Client: My target is a Staphylococcus YozE family protein: MRISFYDYMVDNYLEDDSKYSDLAEDMEMDLEIDEQETDVEKLREYFKSKIEKDYIMKVVEDCLEAYENDRWI

The starting antibody Fv is: VH: EVQLVESGGGLVQPGGSLRLSCAASGFTINKGLIHWVRQAPGKGLEWVASIYLKVGSTYYADSVKGRFTISADTSKNTAYLQMNSLRAEDTAVYYCARGRDSNFGLNPRSLAYWGQGTLVTVSS VL: DIQMTQSPSSLSASVGDRVTITCRASQDIDDKLAWYQQKPGKAPKLLIYSADTLQSGVPSRFSGSRSGTDFTLTISSLQPEDFATYYCQQSYSSSRILTFGQGTKVEIK

Predicted starting complex, target first:
């Protein structure tokens, strides 16, 4: 079973002292995000629809890359 | 609608104890953080404590560490501030507050929701 | 710890004036700066977050800007309801503490 991106971020970054912890907190408070989603392209499109600032989208892309590289089969 | 209602303030002697409550509605306290912010009479805002109940983490200002304990009860959707060893400088209006609903601004600790405050007076 | 130095501590202004309040962070905090308005006997009200973004329902005469670690709140044309105390607050991601500026009281001239 593949961990969702939501669970990956919440499990790894909510207590982290980094720029990724702010994204994890935003995701944890978000009422619209699909907490079960594992498809990186669907997630990317979701975040693109919500985020205007390029530097914020860069943080998201970094996290999606980490998720893709760290996930289990 | 999001609401926060503080209670439990009052007059207490130095060295005494008091427990404040922050009853929440319109959201679950297991989402995001709850903060306590105080304001001494005629003074500015001072952050006191925060709880992130989902991860079990608590954070305190240096001025209250070891004396104050923040906690929460999800069944009552209520956060608490236990204040022990109270001092005159703890006299303040105590607010509970909550961050913004998410818009992915990476600014979850901008405090959009505040209660009306409860007064704690520490005096002989 | 991140220090927030706010200036001026008070100012007097007339309705219609342009008002500028500044806040300086002791270190880089990116755009993690919020502005609050507080009237006597009331809880603070969030005006601006992320340095320059208006909170929903806040009049467009309020604006925020950033230059490095210097942050500015501007009221383009002061209204009678804008006489209040204003606070900045940092929410930098690597800090678990919240830090407020000392406040700026805007009084009627």

Where does it sit?

Consultant: On a largely helical, acidic face. H: and L: mark the heavy and light chains, each numbered sequentially; target residues have no prefix. CDR-H3 sets H:F104 and H:L106 against a hydrophobic patch including L23, F47 and I56, while H:R109, L:K32 and L:R96 form salt bridges at D22 or E25. All structures and outcomes here are computed predictions rather than measurements.

Client: The first trial is H:F104->L with H:L106->P. The phenylalanine touches L23, D26, M27, D30, Y46, F47, K50 and I51; the leucine touches D22, L23, I56 and V59, and its backbone hydrogen-bonds to D26.

Consultant: It ranks lower than the parent sequence, the best design so far, and has no reliable pose. Leucine may underfill the ring's space, and proline lacks a backbone NH to donate.

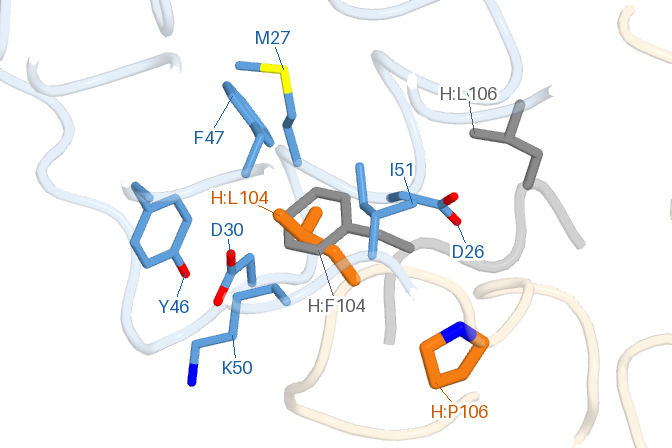
H:F104->L and H:L106->P near D26, F47 and I51, with old side chains gray, new ones orange and target residues blue. Throughout, dashed lines are the polar contacts of just the one model drawn; the text counts only contacts that most of the models share.

Client: What about H:F104->R and H:L106->M, on that same patch?

Consultant: This is inferior by the score, and its placement is uncertain. Burying arginine's charge could be costly, though methionine may contribute.

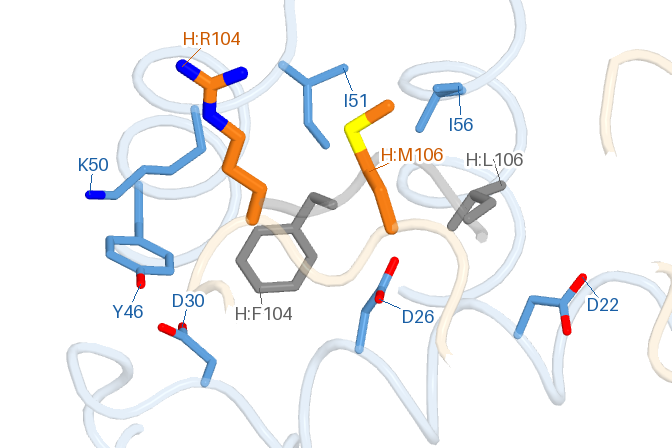
H:F104->R and H:L106->M overlaid on the parent's pose, near D26, K50 and I56.

Client: And H:L106->V with H:R109->K, where arginine pairs with D22 and E25?

Consultant: The pair ranks lower. Lysine keeps both salt bridges, but valine retains only I56, and H:F104 loses Y46. Valine is probably too short for the patch.

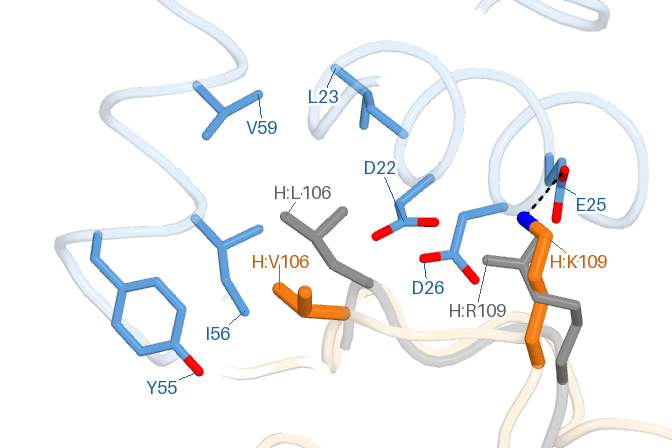
H:L106->V and H:R109->K near D22, E25 and I56.

Client: Next, H:L106->Q comes with L:S50->G, at a CDR-L2 serine that grazes K53.

Consultant: It ranks lower. Glutamine packs only against I56, glycine makes no stable contact, and several heavy-chain contacts with E28 give way to others. A polar amide likely replaces leucine poorly.

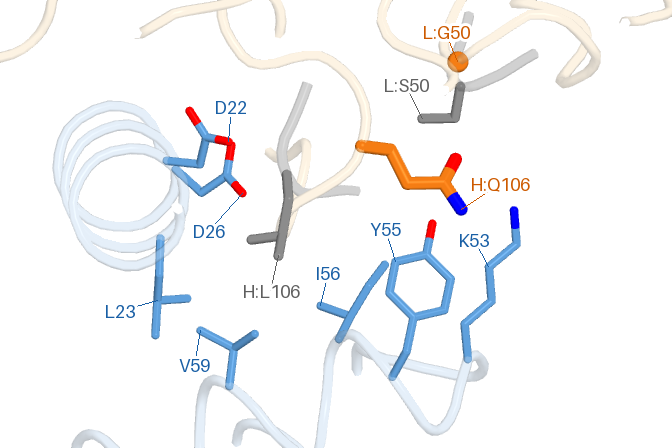
H:L106->Q and L:S50->G near L23, K53 and I56.

Client: What of H:Y52->A plus H:F104->L? That CDR-H2 tyrosine lies against L14, E25 and E28, hydrogen-bonding to E28.

Consultant: The result is inferior by the score, without a dependable pose. Removing two rings presumably sacrifices packing, but their effects cannot be separated.

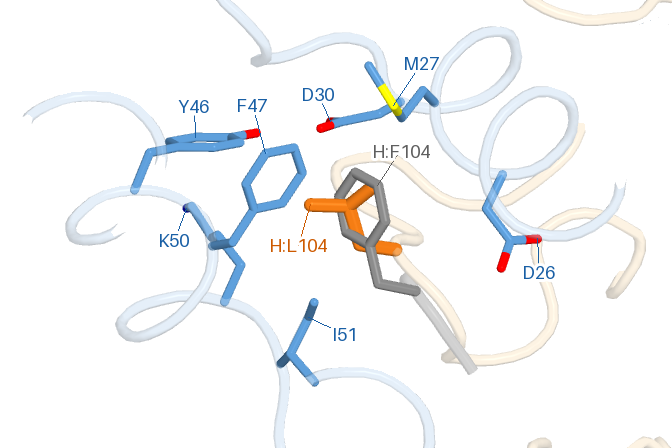
H:F104->L near M27, F47 and I51.

Client: Suppose H:L106->R, on the hydrophobic patch, accompanies L:I97->R, at a CDR-L3 position with no stable target contact.

Consultant: That ranks lower, and no convincing complex emerges. Even on an acidic target, arginine may be unwelcome beside L23, I56 and V59.

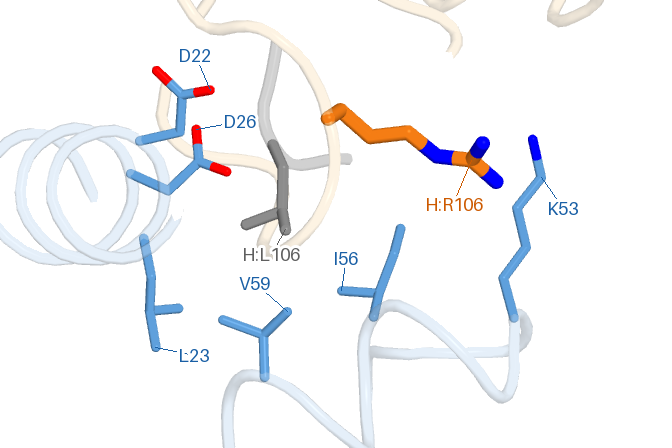
H:L106->R overlaid on the parent's pose, near L23, I56 and V59.

Client: How about H:S102->R with H:F104->N? The serine touches D26, M29 and D30 and hydrogen-bonds to the D26 backbone.

Consultant: This trial ranks far lower. Its contacts are uncertain, but arginine could crowd the serine's site while asparagine gives up the ring's broad surface.

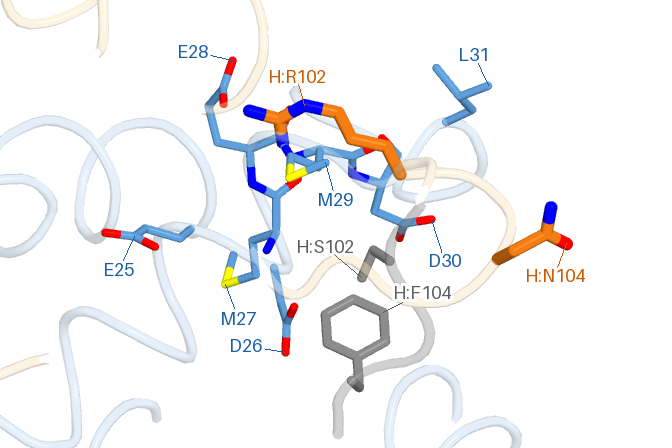
H:S102->R and H:F104->N overlaid on the parent's pose, near D26, M29 and D30.

Client: Then H:Y52->G and H:V55->K? The tyrosine reaches L14, E25 and E28, and the valine rests on L14 and E15.

Consultant: It ranks higher and becomes the parent sequence. Glycine only brushes E15, and H:F104 loses Y46, but H:K55 hydrogen-bonds to the V10 and D11 backbones and, through its own backbone, to E15. Those bonds may outweigh the lost ring, though neither substitution is isolated.

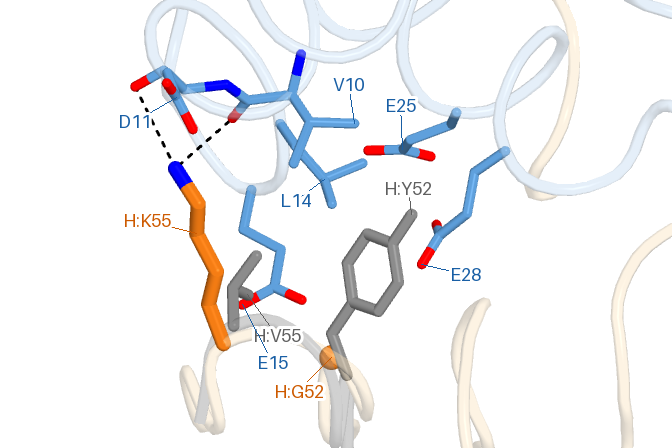
H:Y52->G and H:V55->K near V10, D11, E15 and E28.

Client: What happens with H:S102->F and H:L106->P, where both old residues hydrogen-bond to D26?

Consultant: The variant is far inferior by the score and cannot be placed reliably. Both bonds are probably lost, since phenylalanine has no hydroxyl and proline no NH.

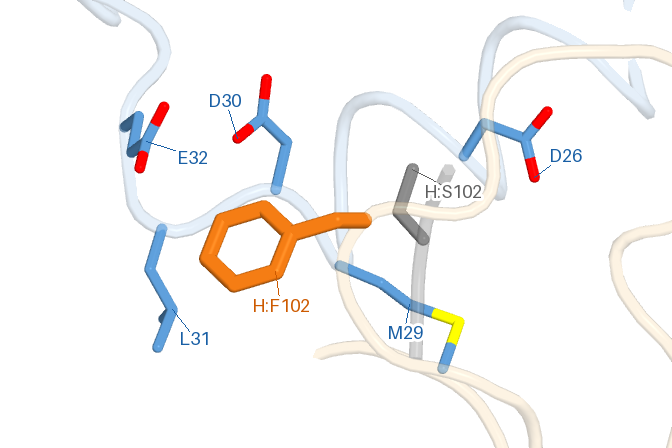
H:S102->F near D26, M29 and D30.

Client: Consider H:G105->N with L:S94->G. The glycine's backbone bonds to D26, and the serine now just skims D17.

Consultant: This is superior by the score, so both are carried forward. Those contacts persist, and L:R96 gains a hydrogen bond to S21. A more flexible CDR-L3 might allow that, but the substituted residues' own contacts don't explain the gain.

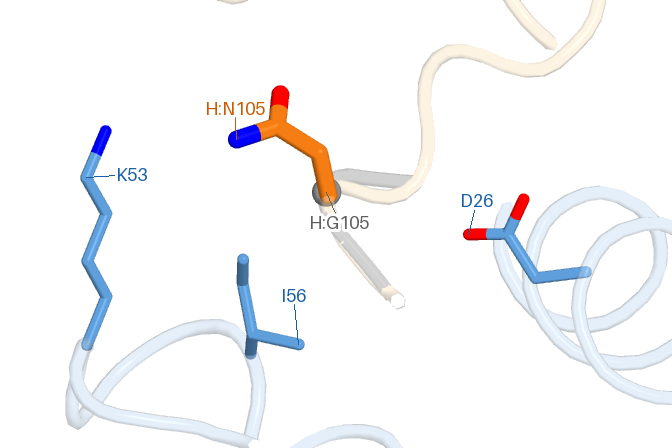
H:G105->N near D26, K53 and I56.

Client: And H:S57->Y with H:L106->K? The CDR-H2 serine hydrogen-bonds to E15, and the leucine still occupies its patch.

Consultant: Together they rank far lower, with no trustworthy pose. Lysine would bring charge into hydrophobic surroundings, and tyrosine may be too long to preserve the E15 bond.

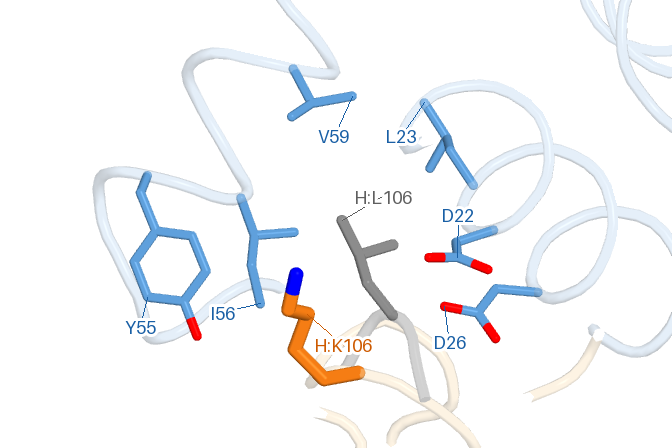
H:L106->K near L23, I56 and V59.

Client: Next are H:K55->R and H:F104->L. The lysine contacts V10, D11, L14 and E15; the ring spans the patch from M27 to I51.

Consultant: They are far inferior by the score. Arginine gains a salt bridge to D11, but leucine misses L23, M27 and D30, and L:R96 loses S21. The reduced packing is the likelier cause, as every trial containing H:F104->L has ranked lower.

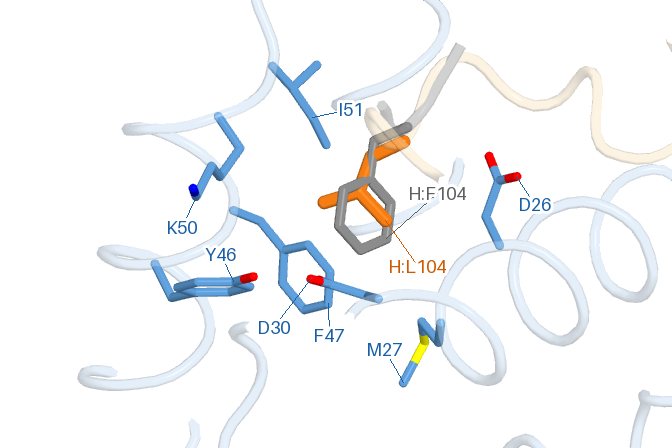
H:F104->L near M27, D30 and F47.

Client: What about H:G52->Y, H:S57->R and H:N105->W? The first two positions meet E15, and the asparagine's backbone bonds to D26.

Consultant: The trio ranks far lower. With no clear pose, contacts cannot explain it; three larger side chains may simply crowd the interface.

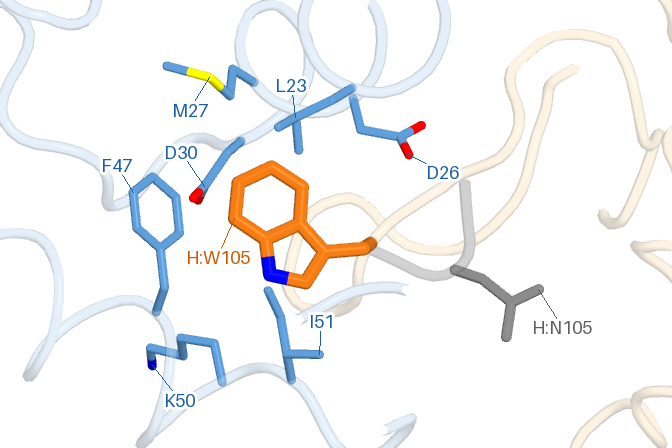
H:N105->W near D26, F47 and K50.

Client: Another combines H:L33->F, H:G52->L and L:D31->E. The CDR-H1 leucine touches E25, the glycine grazes E15, and the CDR-L1 aspartate hydrogen-bonds to Y55.

Consultant: It ranks higher, and all three enter the parent sequence. H:F33 keeps E25, L:E31 lies against Y55, and H:L52 covers L14 and E15, although the H:K55 bond to D11 and the L:R96 bond to S21 disappear. Renewed packing on L14 plausibly helps, but the credit cannot be assigned.

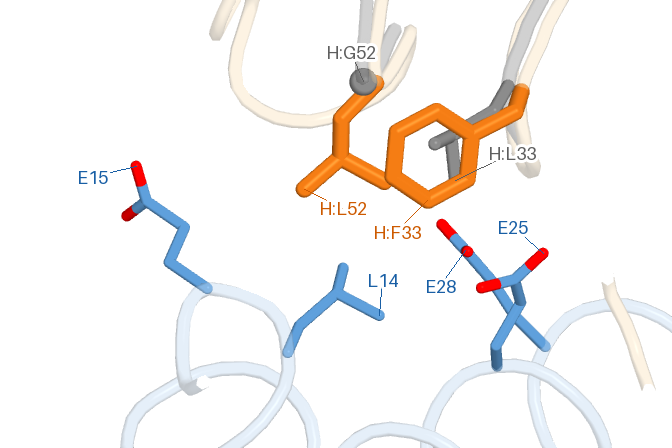
H:G52->L and H:L33->F near L14, E15 and E25.

Client: How do H:F104->Y and L:R96->K fare? The ring's neighbours include D30; the arginine bonds to the L14 and D16 backbones and pairs with D17 and E25.

Consultant: They are superior by the score and are kept. Tyrosine preserves the ring's packing and adds a hydrogen bond to D30. Lysine retains the backbone bonds, trading the salt bridges for E15 packing and an S21 bond. The hydroxyl seems suited to the patch's acidic rim, though either substitution could be responsible.

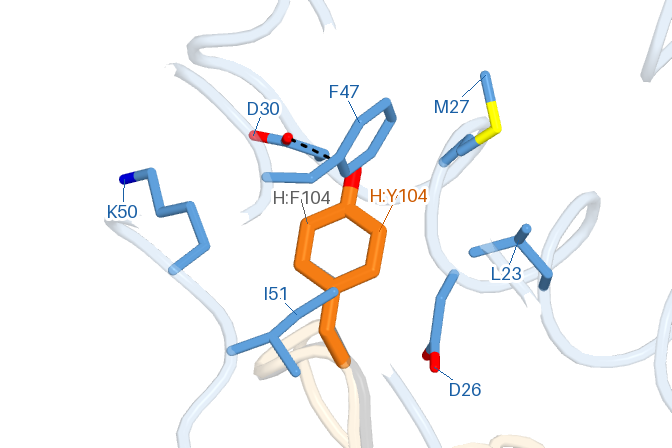
H:F104->Y near L23, D30 and F47.

Client: And H:G32->Y with L:S93->R? The CDR-H1 glycine's backbone bonds to E28, and the CDR-L3 serine's backbone to that of S18.

Consultant: That ranks far lower. Tyrosine meets M29 and arginine meets S18 and K19, but both hydrogen bonds vanish. H:L52 and H:K55 also lose their E15 packing while new contacts form elsewhere, suggesting that the added bulk shifts the loops.

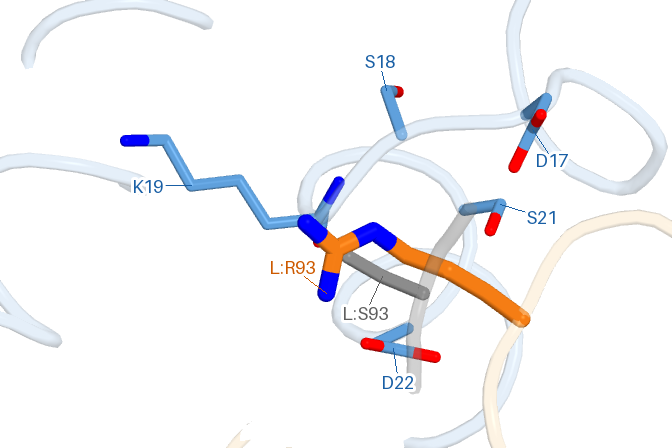
L:S93->R near D17, S18 and K19.

Client: Which design is best overall?

Consultant: The one carrying H:L33->F, H:Y52->L, H:V55->K, H:F104->Y, H:G105->N, L:D31->E, L:S94->G and L:R96->K. It ranks far higher than the start, with a confidently predicted interface: VH: EVQLVESGGGLVQPGGSLRLSCAASGFTINKGFIHWVRQAPGKGLEWVASILLKKGSTYYADSVKGRFTISADTSKNTAYLQMNSLRAEDTAVYYCARGRDSNYNLNPRSLAYWGQGTLVTVSS VL: DIQMTQSPSSLSASVGDRVTITCRASQDIDEKLAWYQQKPGKAPKLLIYSADTLQSGVPSRFSGSRSGTDFTLTISSLQPEDFATYYCQQSYSGSKILTFGQGTKVEIK

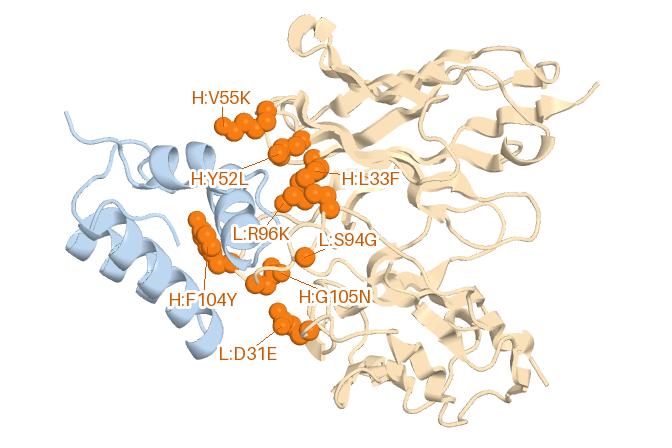
The final complex, with the target pale blue, the binder pale orange and side chains differing from the start as orange spheres.

Client: So what does this target want from a binder?

Consultant: The predictions favor an aromatic ring at H:104, with tyrosine reaching D30, and leucine at H:106 against L23, I56 and V59. Around that core, they favor positive H:R109 and L:K32 facing the acidic D22 and E25 region, lysine at L:96 bonding to the target backbone, and H:L52 and H:K55 along L14 and E15. Small residues at H:32, H:57, H:102 and L:93 preserve close hydrogen bonds.

Because substitutions come in groups, these preferences are inferences. They argue against losing the H:104 ring, replacing H:L106, putting charge into the hydrophobic patch, or adding bulk at those small positions.